The target was the protein archease, with this sequence: MMPAFETFEHGADVGVRGFGNTLEEAFANGAKAMFSVMVDIERVEAKDTFEIECSSYDLETLFVEWLNRLLTLAGTERVVFSEFRVHIKDYNLKALALGERFDPKRHEPSVEVKGATYSMLKVEKKNHQFMAQCVVDV

The starting binder was a nanobody, numbered here sequentially along its chain: EVQLVESGGGLVQPGRSLTLSCAASGSTSDDSLEGWYRQAPGKQRELVAAIWYDETAYADSVKGRFTISRDNAKNSIYLQMNSLRPEDTALYYCARTEDFDTFKRYWGQGTQVTVSS

This is the structural model for those sequences.
């Protein structure tokens, strides 16, 4: 049984990994992994949509750009996200992030993610399953 | 510029159903983000449902009761609202985001839904 996402230890930082039957699903679940490090994602309600567009030179750098764009948007808008819809064409990504204004009492904050990095960065397809991962700085 | 016109609101009893319609003045495409939002008196406007490509998303408070759909041939989106409750009372807005690059969102004027005995 394949989990949607998982985290793993990497020294003082955290690795995040998303899985999916499509590349887009793996990217969405990688974002879920990252936000699950910061808050109790089960307590985040989908009260608004936030639009993201980014591009890069390959799928691995696109994944890092994706995660960092979400961190910037979350910080600027003071929101947290729990659901994602992703479309990728070539190395161009468009997405919706769904969530709400950050509430430190209800969302049960844990650690802050400062950024996604190129450490342990991998996007691959194996046995008809996609996986996207990297280490995020905490 | 896109003009959006909502219709189908009204006064209904709890437990009944309504269908909202939103007609758009320009062509629609699957990559347009379209949705329904609502605003009750004294509250902030909040998401009800969104549709983008063949993906849908719903506010937790309406999951299982409301269904968004799109008919590109008619340049329209719809909101089927079943099992209406008094807390669904609000001004309902149709919205479209046409350009993720600029994130410009167009809004309709709203249609009132009132759920009361």
């Amino acid at each position: 049984m394949m989990p949607a996402f998982e985290t793993f230890e990497h020294g003082a930082d955290v690795g995040v990994r998303g899985f999916g039957n499509t590349l887009e699903e793996a990217f969405a679940n990688g974002a879920k992994a990252m936000f699950s490090v910061m808050v109790d994602i089960e307590r985040v309600e989908a009260k608004d949509t936030f639009e993201i567009e980014c591009s890069s030179y390959d799928l691995e750098t696109l994944f890092v750009e994706w995660l960092n764009r979400l961190l910037t948007l979350a910080g600027t808008e003071r929101v947290v996200f729990s659901e994602f819809r992703v479309h990728i064409k070539d190395y161009n990504l468009k997405a919706l992030a769904l969530g709400e204004r950050f509430d430190p009492k209800r969302h049960e904050p844990s650690v802050e993610v400062k950024g996604a990095t190129y450490s342990m960065l991998k996007v691959e397809k194996k046995n008809h399953q996609f996986m996207a991962q990297c280490v995020v700085d905490v | 510029e896109v003009q959006l016109v909502e219709s189908g609101g009204g006064l209904v009893q709890p437990g009944r159903s309504l269908t909202l319609s939103c007609a758009a003045s320009g062509s629609t495409s699957d990559d347009s983000l379209e949705g329904w939002y609502r605003q009750a008196p004294g509250k902030q406007r909040e998401l009800v449902a969104a549709i983008w490509y063949d993906e849908t998303a719903y506010a937790d408070s309406v999951k299982g009761r409301f269904t968004i759909s799109r008919d590109n041939a008619k340049n329209s989106i719809y909101l089927q609202m079943n099992s209406l409750r008094p807390e669904d009372t609000a001004l309902y807005y149709c919205a479209r985001t046409e350009d993720f690059d600029t994130f410009k969102r167009y809004w309709g004027q709203g249609t009132q839904v009132t759920v009361s005995s």

All structures, and every gain, loss or lack of change in affinity, were computed rather than measured.

The first round made the swap Tyr53Leu in the binder's CDR2 loop, and predicted affinity decreased. The tyrosine had rested against target His87, and the smaller, nonaromatic leucine did too. New polar contacts formed elsewhere, but binder Trp52, Phe100 and Phe103 lost their packing against target Arg85, Leu96 and Glu51, respectively. That looser fit may have outweighed the polar gains.

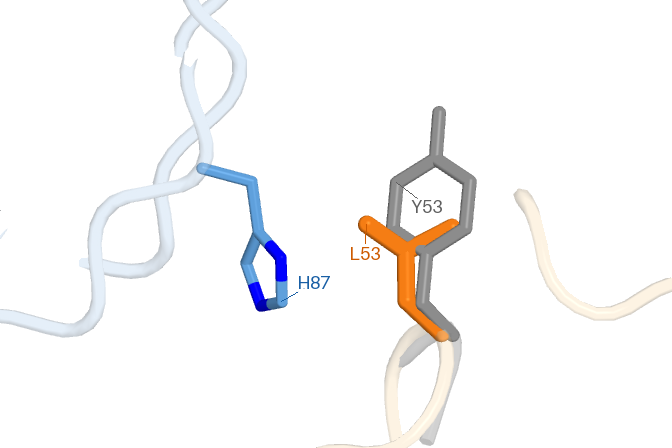
Tyr53Leu is shown beside target His87, with the old binder laid onto the new pose, the old side chain gray, the new one orange and target residues blue. Each close-up shows one of several predicted models, with close polar atoms joined by dashes; only those that persist from model to model count as bonds in the text.

Round 2 returned to the starting design for Glu55Asp, also in CDR2. Predicted affinity stayed about the same. Aspartate kept the negative charge on a shorter side chain and still lay against target Arg85, but the glutamate's salt bridge to that arginine was gone. The bridge therefore seemed to contribute little, and the starting design remained the running best.

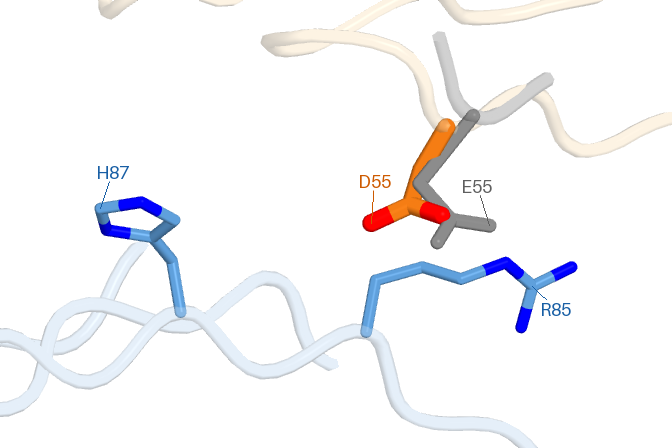
Glu55Asp is shown with target Arg85 and His87.

Round 3 combined Tyr53Asn in CDR2 with Phe100Trp and Phe103Trp in CDR3, and predicted affinity decreased sharply. Binder Tyr53 had touched target His87, Phe100 had covered target Glu51, Lys94 and Leu96, and Phe103 had also met Glu51. The variant could not be placed reliably on the target. The bulkier tryptophans may not have fitted, or the small, polar asparagine may have given up useful packing, but the effects could not be separated.

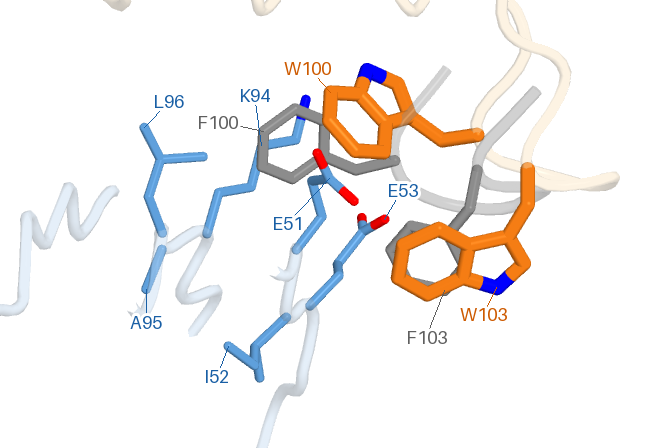
Phe100Trp and Phe103Trp are shown near target Glu51, Lys94 and Leu96, with the variant laid onto the earlier design's pose.

In round 4, Asp31Tyr in CDR1 came with Thr97Arg and Asp101Ser in CDR3. Together they decreased predicted affinity. Binder Asp31 had only grazed target Lys94, and binder Asp101 had sat near the like-charged target Glu53; neither replacement made a lasting contact. The new arginine formed a salt bridge to target Glu51, which the threonine had scarcely reached. Despite further new contacts to Glu51, binder Phe103 lost its packing there, binder Phe100 left target Leu96, and binder Arg105 lost a hydrogen bond to target Thr49. No single swap could be blamed.

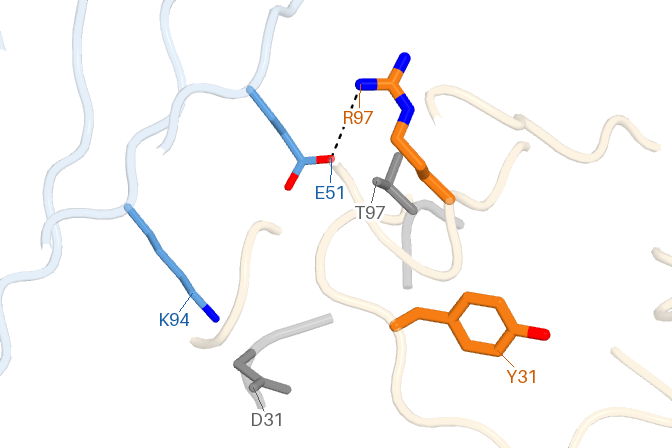
Thr97Arg and Asp31Tyr are shown with target Glu51 and Lys94.

Round 5 tried Trp52Met in CDR2, which brought a large decrease in predicted affinity. The tryptophan had spread across target strand residues Arg85, His87, Lys94, Ala95 and Leu96. With methionine, no dependable binding arrangement emerged. A slender, flexible chain probably could not replace the broad, rigid ring, even though both were hydrophobic.

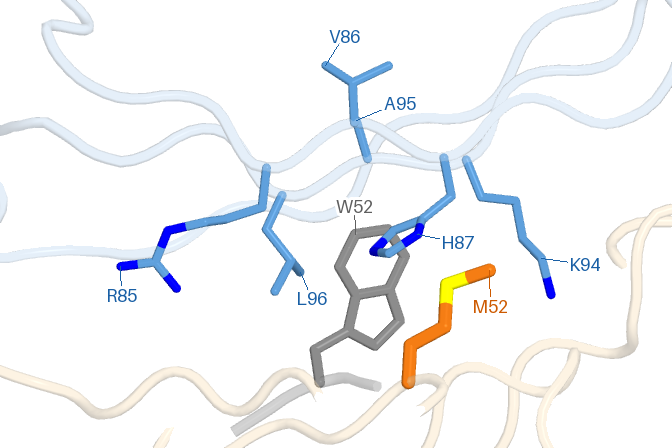
Trp52Met is shown among target Arg85, His87, Lys94, Ala95 and Leu96.

Round 6 made the CDR1 swap Leu33Val, and predicted affinity increased. Leucine had touched target Glu51 and Leu96, whereas the shorter valine touched only Leu96. Meanwhile, binder Phe100 exchanged its contact with target Leu96 for one with Ile52, and binder Asp31 gained a salt bridge to target Lys94. The smaller side chain may have let its neighbours settle while preserving a hydrophobic contact. This variant became the running best.

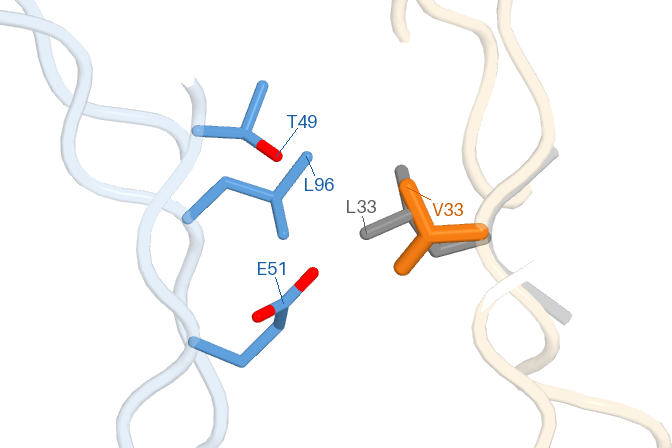
Leu33Val is shown with target Thr49, Glu51 and Leu96.

Round 7 added a swap in each CDR: Asp31Glu, Tyr53Leu and Asp101Lys. Predicted affinity increased, and all three were carried forward. Binder Glu31 preserved the salt bridge to target Lys94, and binder Leu53 preserved the packing against target His87. The new lysine found no stable partner, but it removed a negative charge from beside target Glu53. Elsewhere, the binder's framework Tyr37 settled against target Asp48, and its Thr97 gained a hydrogen bond to target Glu51. Relief of charge repulsion was a plausible cause, especially as Tyr53Leu alone had been unfavorable earlier, but no variant isolated it.

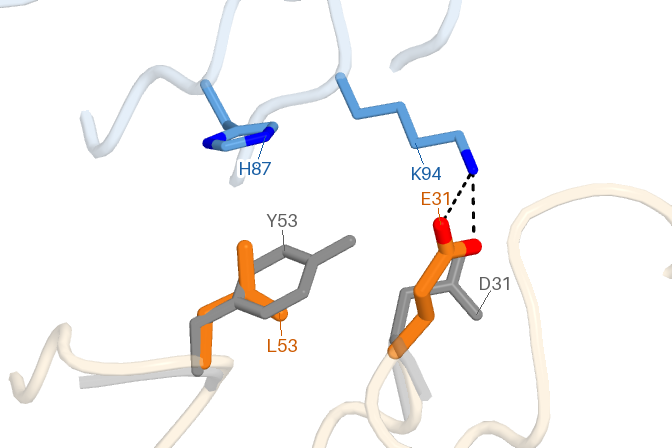
Asp31Glu and Tyr53Leu are shown with target His87 and Lys94.

With Phe100Ile in CDR3, round 8 decreased predicted affinity greatly. The phenylalanine had reached target Glu51, Ile52, Glu53 and Lys94, while isoleucine retained only Glu51. That glutamate also lost its hydrogen bond from binder Thr97 and its salt bridge with binder Arg105. The flat ring apparently both covered the strands and supported nearby polar contacts in a way the branched side chain could not.

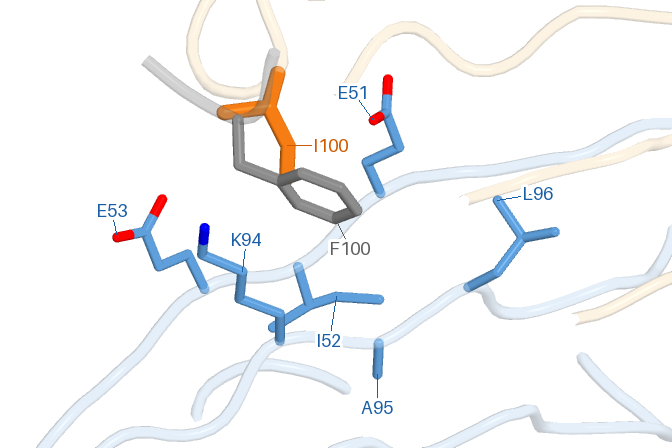
Phe100Ile is shown near target Glu51, Ile52, Glu53 and Lys94.

Round 9 tested Thr97Arg alone, and predicted affinity decreased. Arginine replaced the threonine's hydrogen bond to target Glu51 with a salt bridge and added a hydrogen bond to the backbone of target Thr49. However, binder Arg105 lost its own bond to that backbone, and binder Tyr37 and Phe103 lost their packing against target Asp48 and Glu51, respectively. The long side chain seemed to make its contacts at its neighbours' expense.

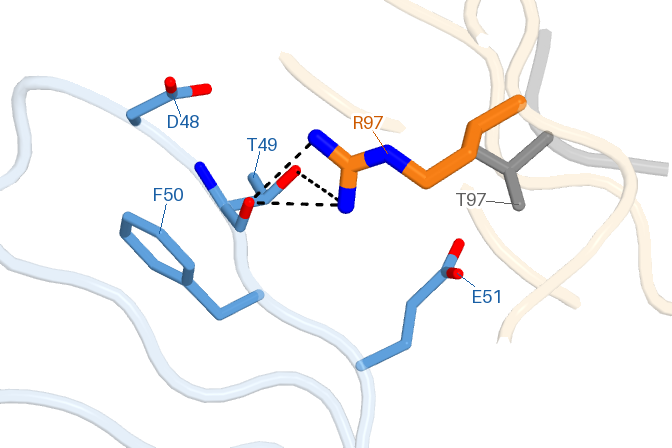
Thr97Arg is shown along target Asp48, Thr49, Phe50 and Glu51.

Round 10 introduced Ala57Gln in CDR2. Predicted affinity decreased steeply. The alanine's methyl group had sat against target Leu98, and the glutamine variant had no trustworthy position on the target. A longer, polar side chain probably did not suit this close hydrophobic contact.

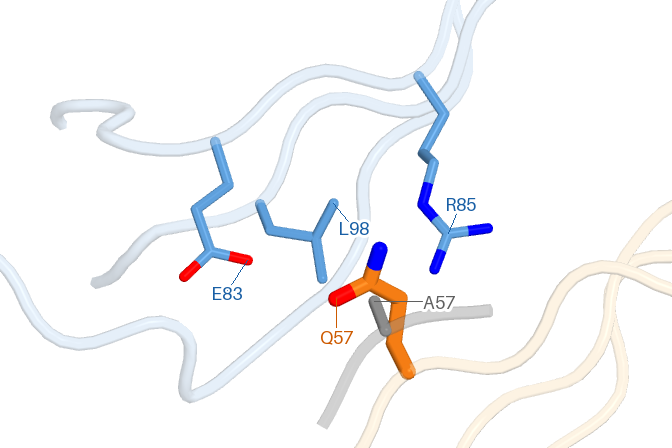
Ala57Gln is shown with target Glu83, Arg85 and Leu98.

In round 11, the CDR3 swap Phe103Arg increased predicted affinity. Like the phenylalanine, the arginine lay against target Glu51, but it also formed a salt bridge to Glu77 in a target helix. Its long stem and charged tip plausibly suited this acidic area better than a neutral ring. Binder Phe100 regained target Leu96, although binder Glu31 lost its bridge to target Lys94 and binder Asp99 came near the like-charged target Glu53. The variant became the running best.

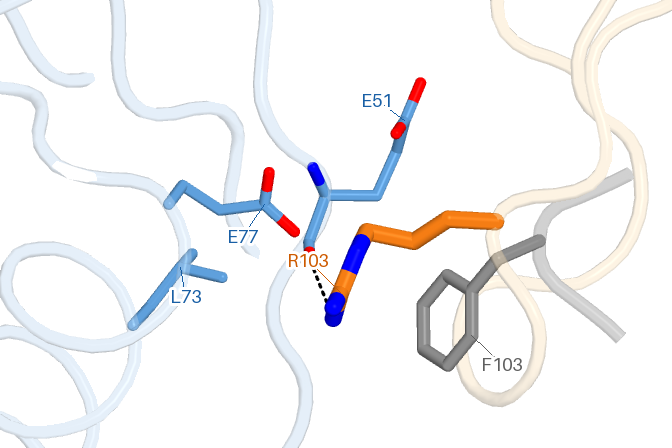
Phe103Arg is shown with target Glu51, Leu73 and Glu77.

Round 12 applied Thr97Arg to this new background, and predicted affinity decreased. Once more, a salt bridge to target Glu51 replaced the threonine's hydrogen bond, and this time binder Arg103 lost its packing against that glutamate. Binder Phe100 shifted from target Leu96 to Ala95. Recovery of the bridge between binder Glu31 and target Lys94 evidently did not compensate for what looked like crowding.

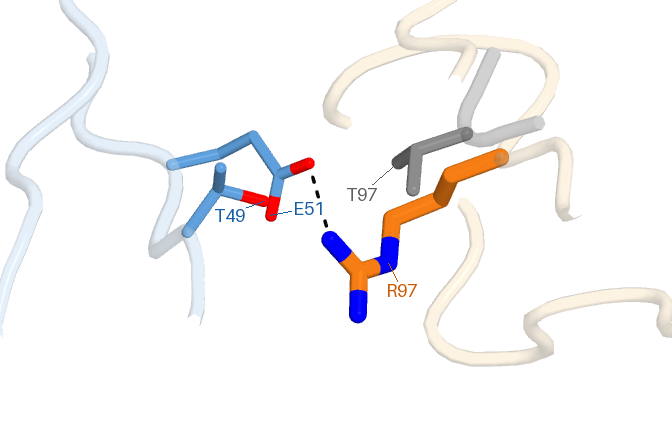
Thr97Arg is shown with target Thr49 and Glu51.

Round 13 grouped Glu55Ser in CDR2 with Thr97Arg and Lys101Leu in CDR3. The result was a decrease in predicted affinity. Serine kept the contact with target Arg85, and arginine again bridged to target Glu51. Binder Lys101 had by now come to rest against target Glu53, a contact that leucine did not maintain, and binder Tyr37 lost its hydrogen bond to target Thr49. The outcome agreed with the other Thr97Arg variants, although losing the lysine may also have mattered.

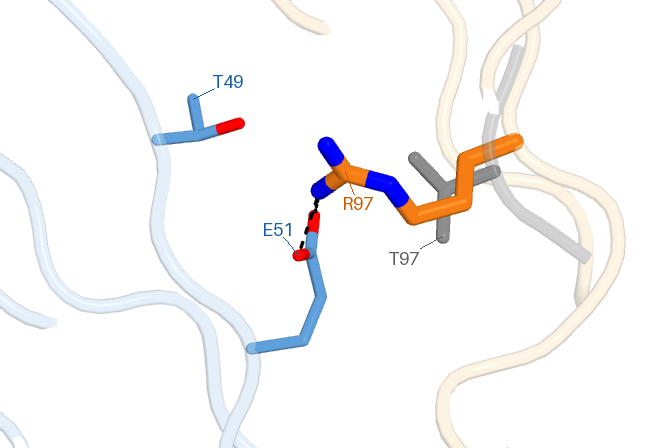
The Thr97Arg swap of this combination is shown beside target Thr49 and Glu51.

Round 14 made the CDR2 swap Trp52Asn, and predicted affinity decreased sharply. The tryptophan had still spanned target Arg85, His87 and Lys94 through Leu96, and without it the complex could not be modelled with confidence. Polar asparagine and hydrophobic methionine had now fared alike, suggesting that this surface needed the ring's size and shape.

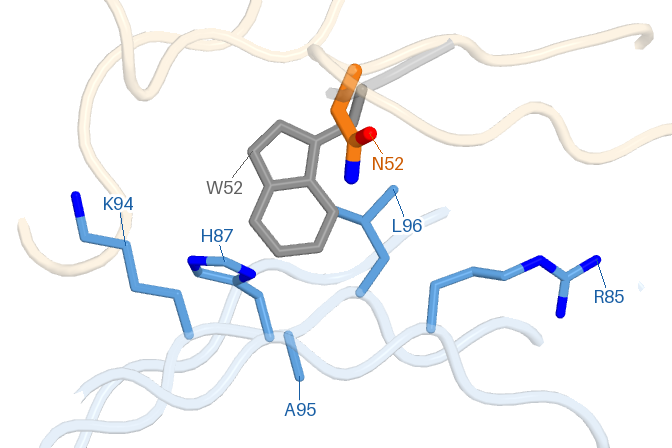
Trp52Asn is shown near target Arg85, His87 and Lys94 through Leu96, with the variant laid onto the earlier design's pose.

Round 15 tested Glu55Ser alone, leaving predicted affinity essentially unchanged. In the running best, the glutamate touched target Arg85 without forming a salt bridge, and serine touched it too. As with aspartate earlier, the position appeared tolerant, and the swap was not kept.

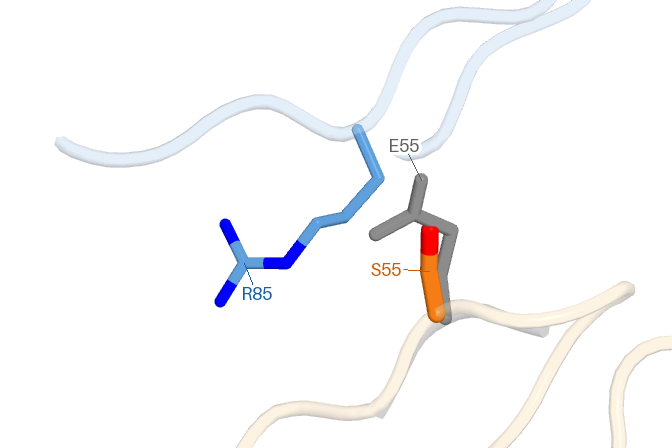
Glu55Ser is shown beside target Arg85.

The best design overall came from round 11 and carried Asp31Glu, Leu33Val, Tyr53Leu, Asp101Lys and Phe103Arg. Its predicted affinity was far above that of the start, and its interface was modelled with confidence.

Its sequence was: EVQLVESGGGLVQPGRSLTLSCAASGSTSDESVEGWYRQAPGKQRELVAAIWLDETAYADSVKGRFTISRDNAKNSIYLQMNSLRPEDTALYYCARTEDFKTRKRYWGQGTQVTVSS

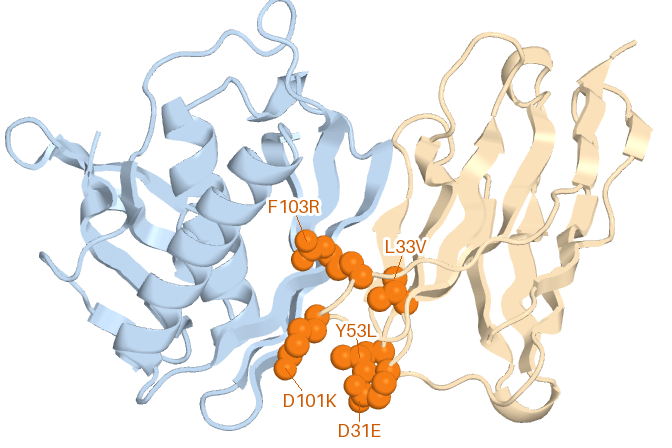
The whole final complex is shown with the target pale blue, the binder pale orange and the side chains that differ from the start as orange spheres.

The predictions favored a binder that covered the target's strands with aromatic rings: Trp52 over target Arg85, His87 and Lys94 through Leu96, and Phe100 over target Glu51 through Glu53, Lys94 and Leu96. Around these, they favored compact side chains at binder Val33, Ala57 and Thr97. The target's acidic surface suited arginine at binder position 103, within reach of target Glu77, and possibly lysine in place of aspartate at binder position 101. Binder position 55 accepted glutamate, aspartate or serine. Binder Tyr37, Leu47 and Arg105 made polar contacts along the target strand from Lys47 to Glu51, and binder Lys63 paired with target Glu83, though no swap tested their importance.

The changes to avoid, by these predictions, were replacing the ring at binder position 52 or 100 with a smaller nonaromatic side chain, putting a long polar residue at 57, and placing arginine at 97, where the new salt bridge always came with the loss of neighbouring contacts.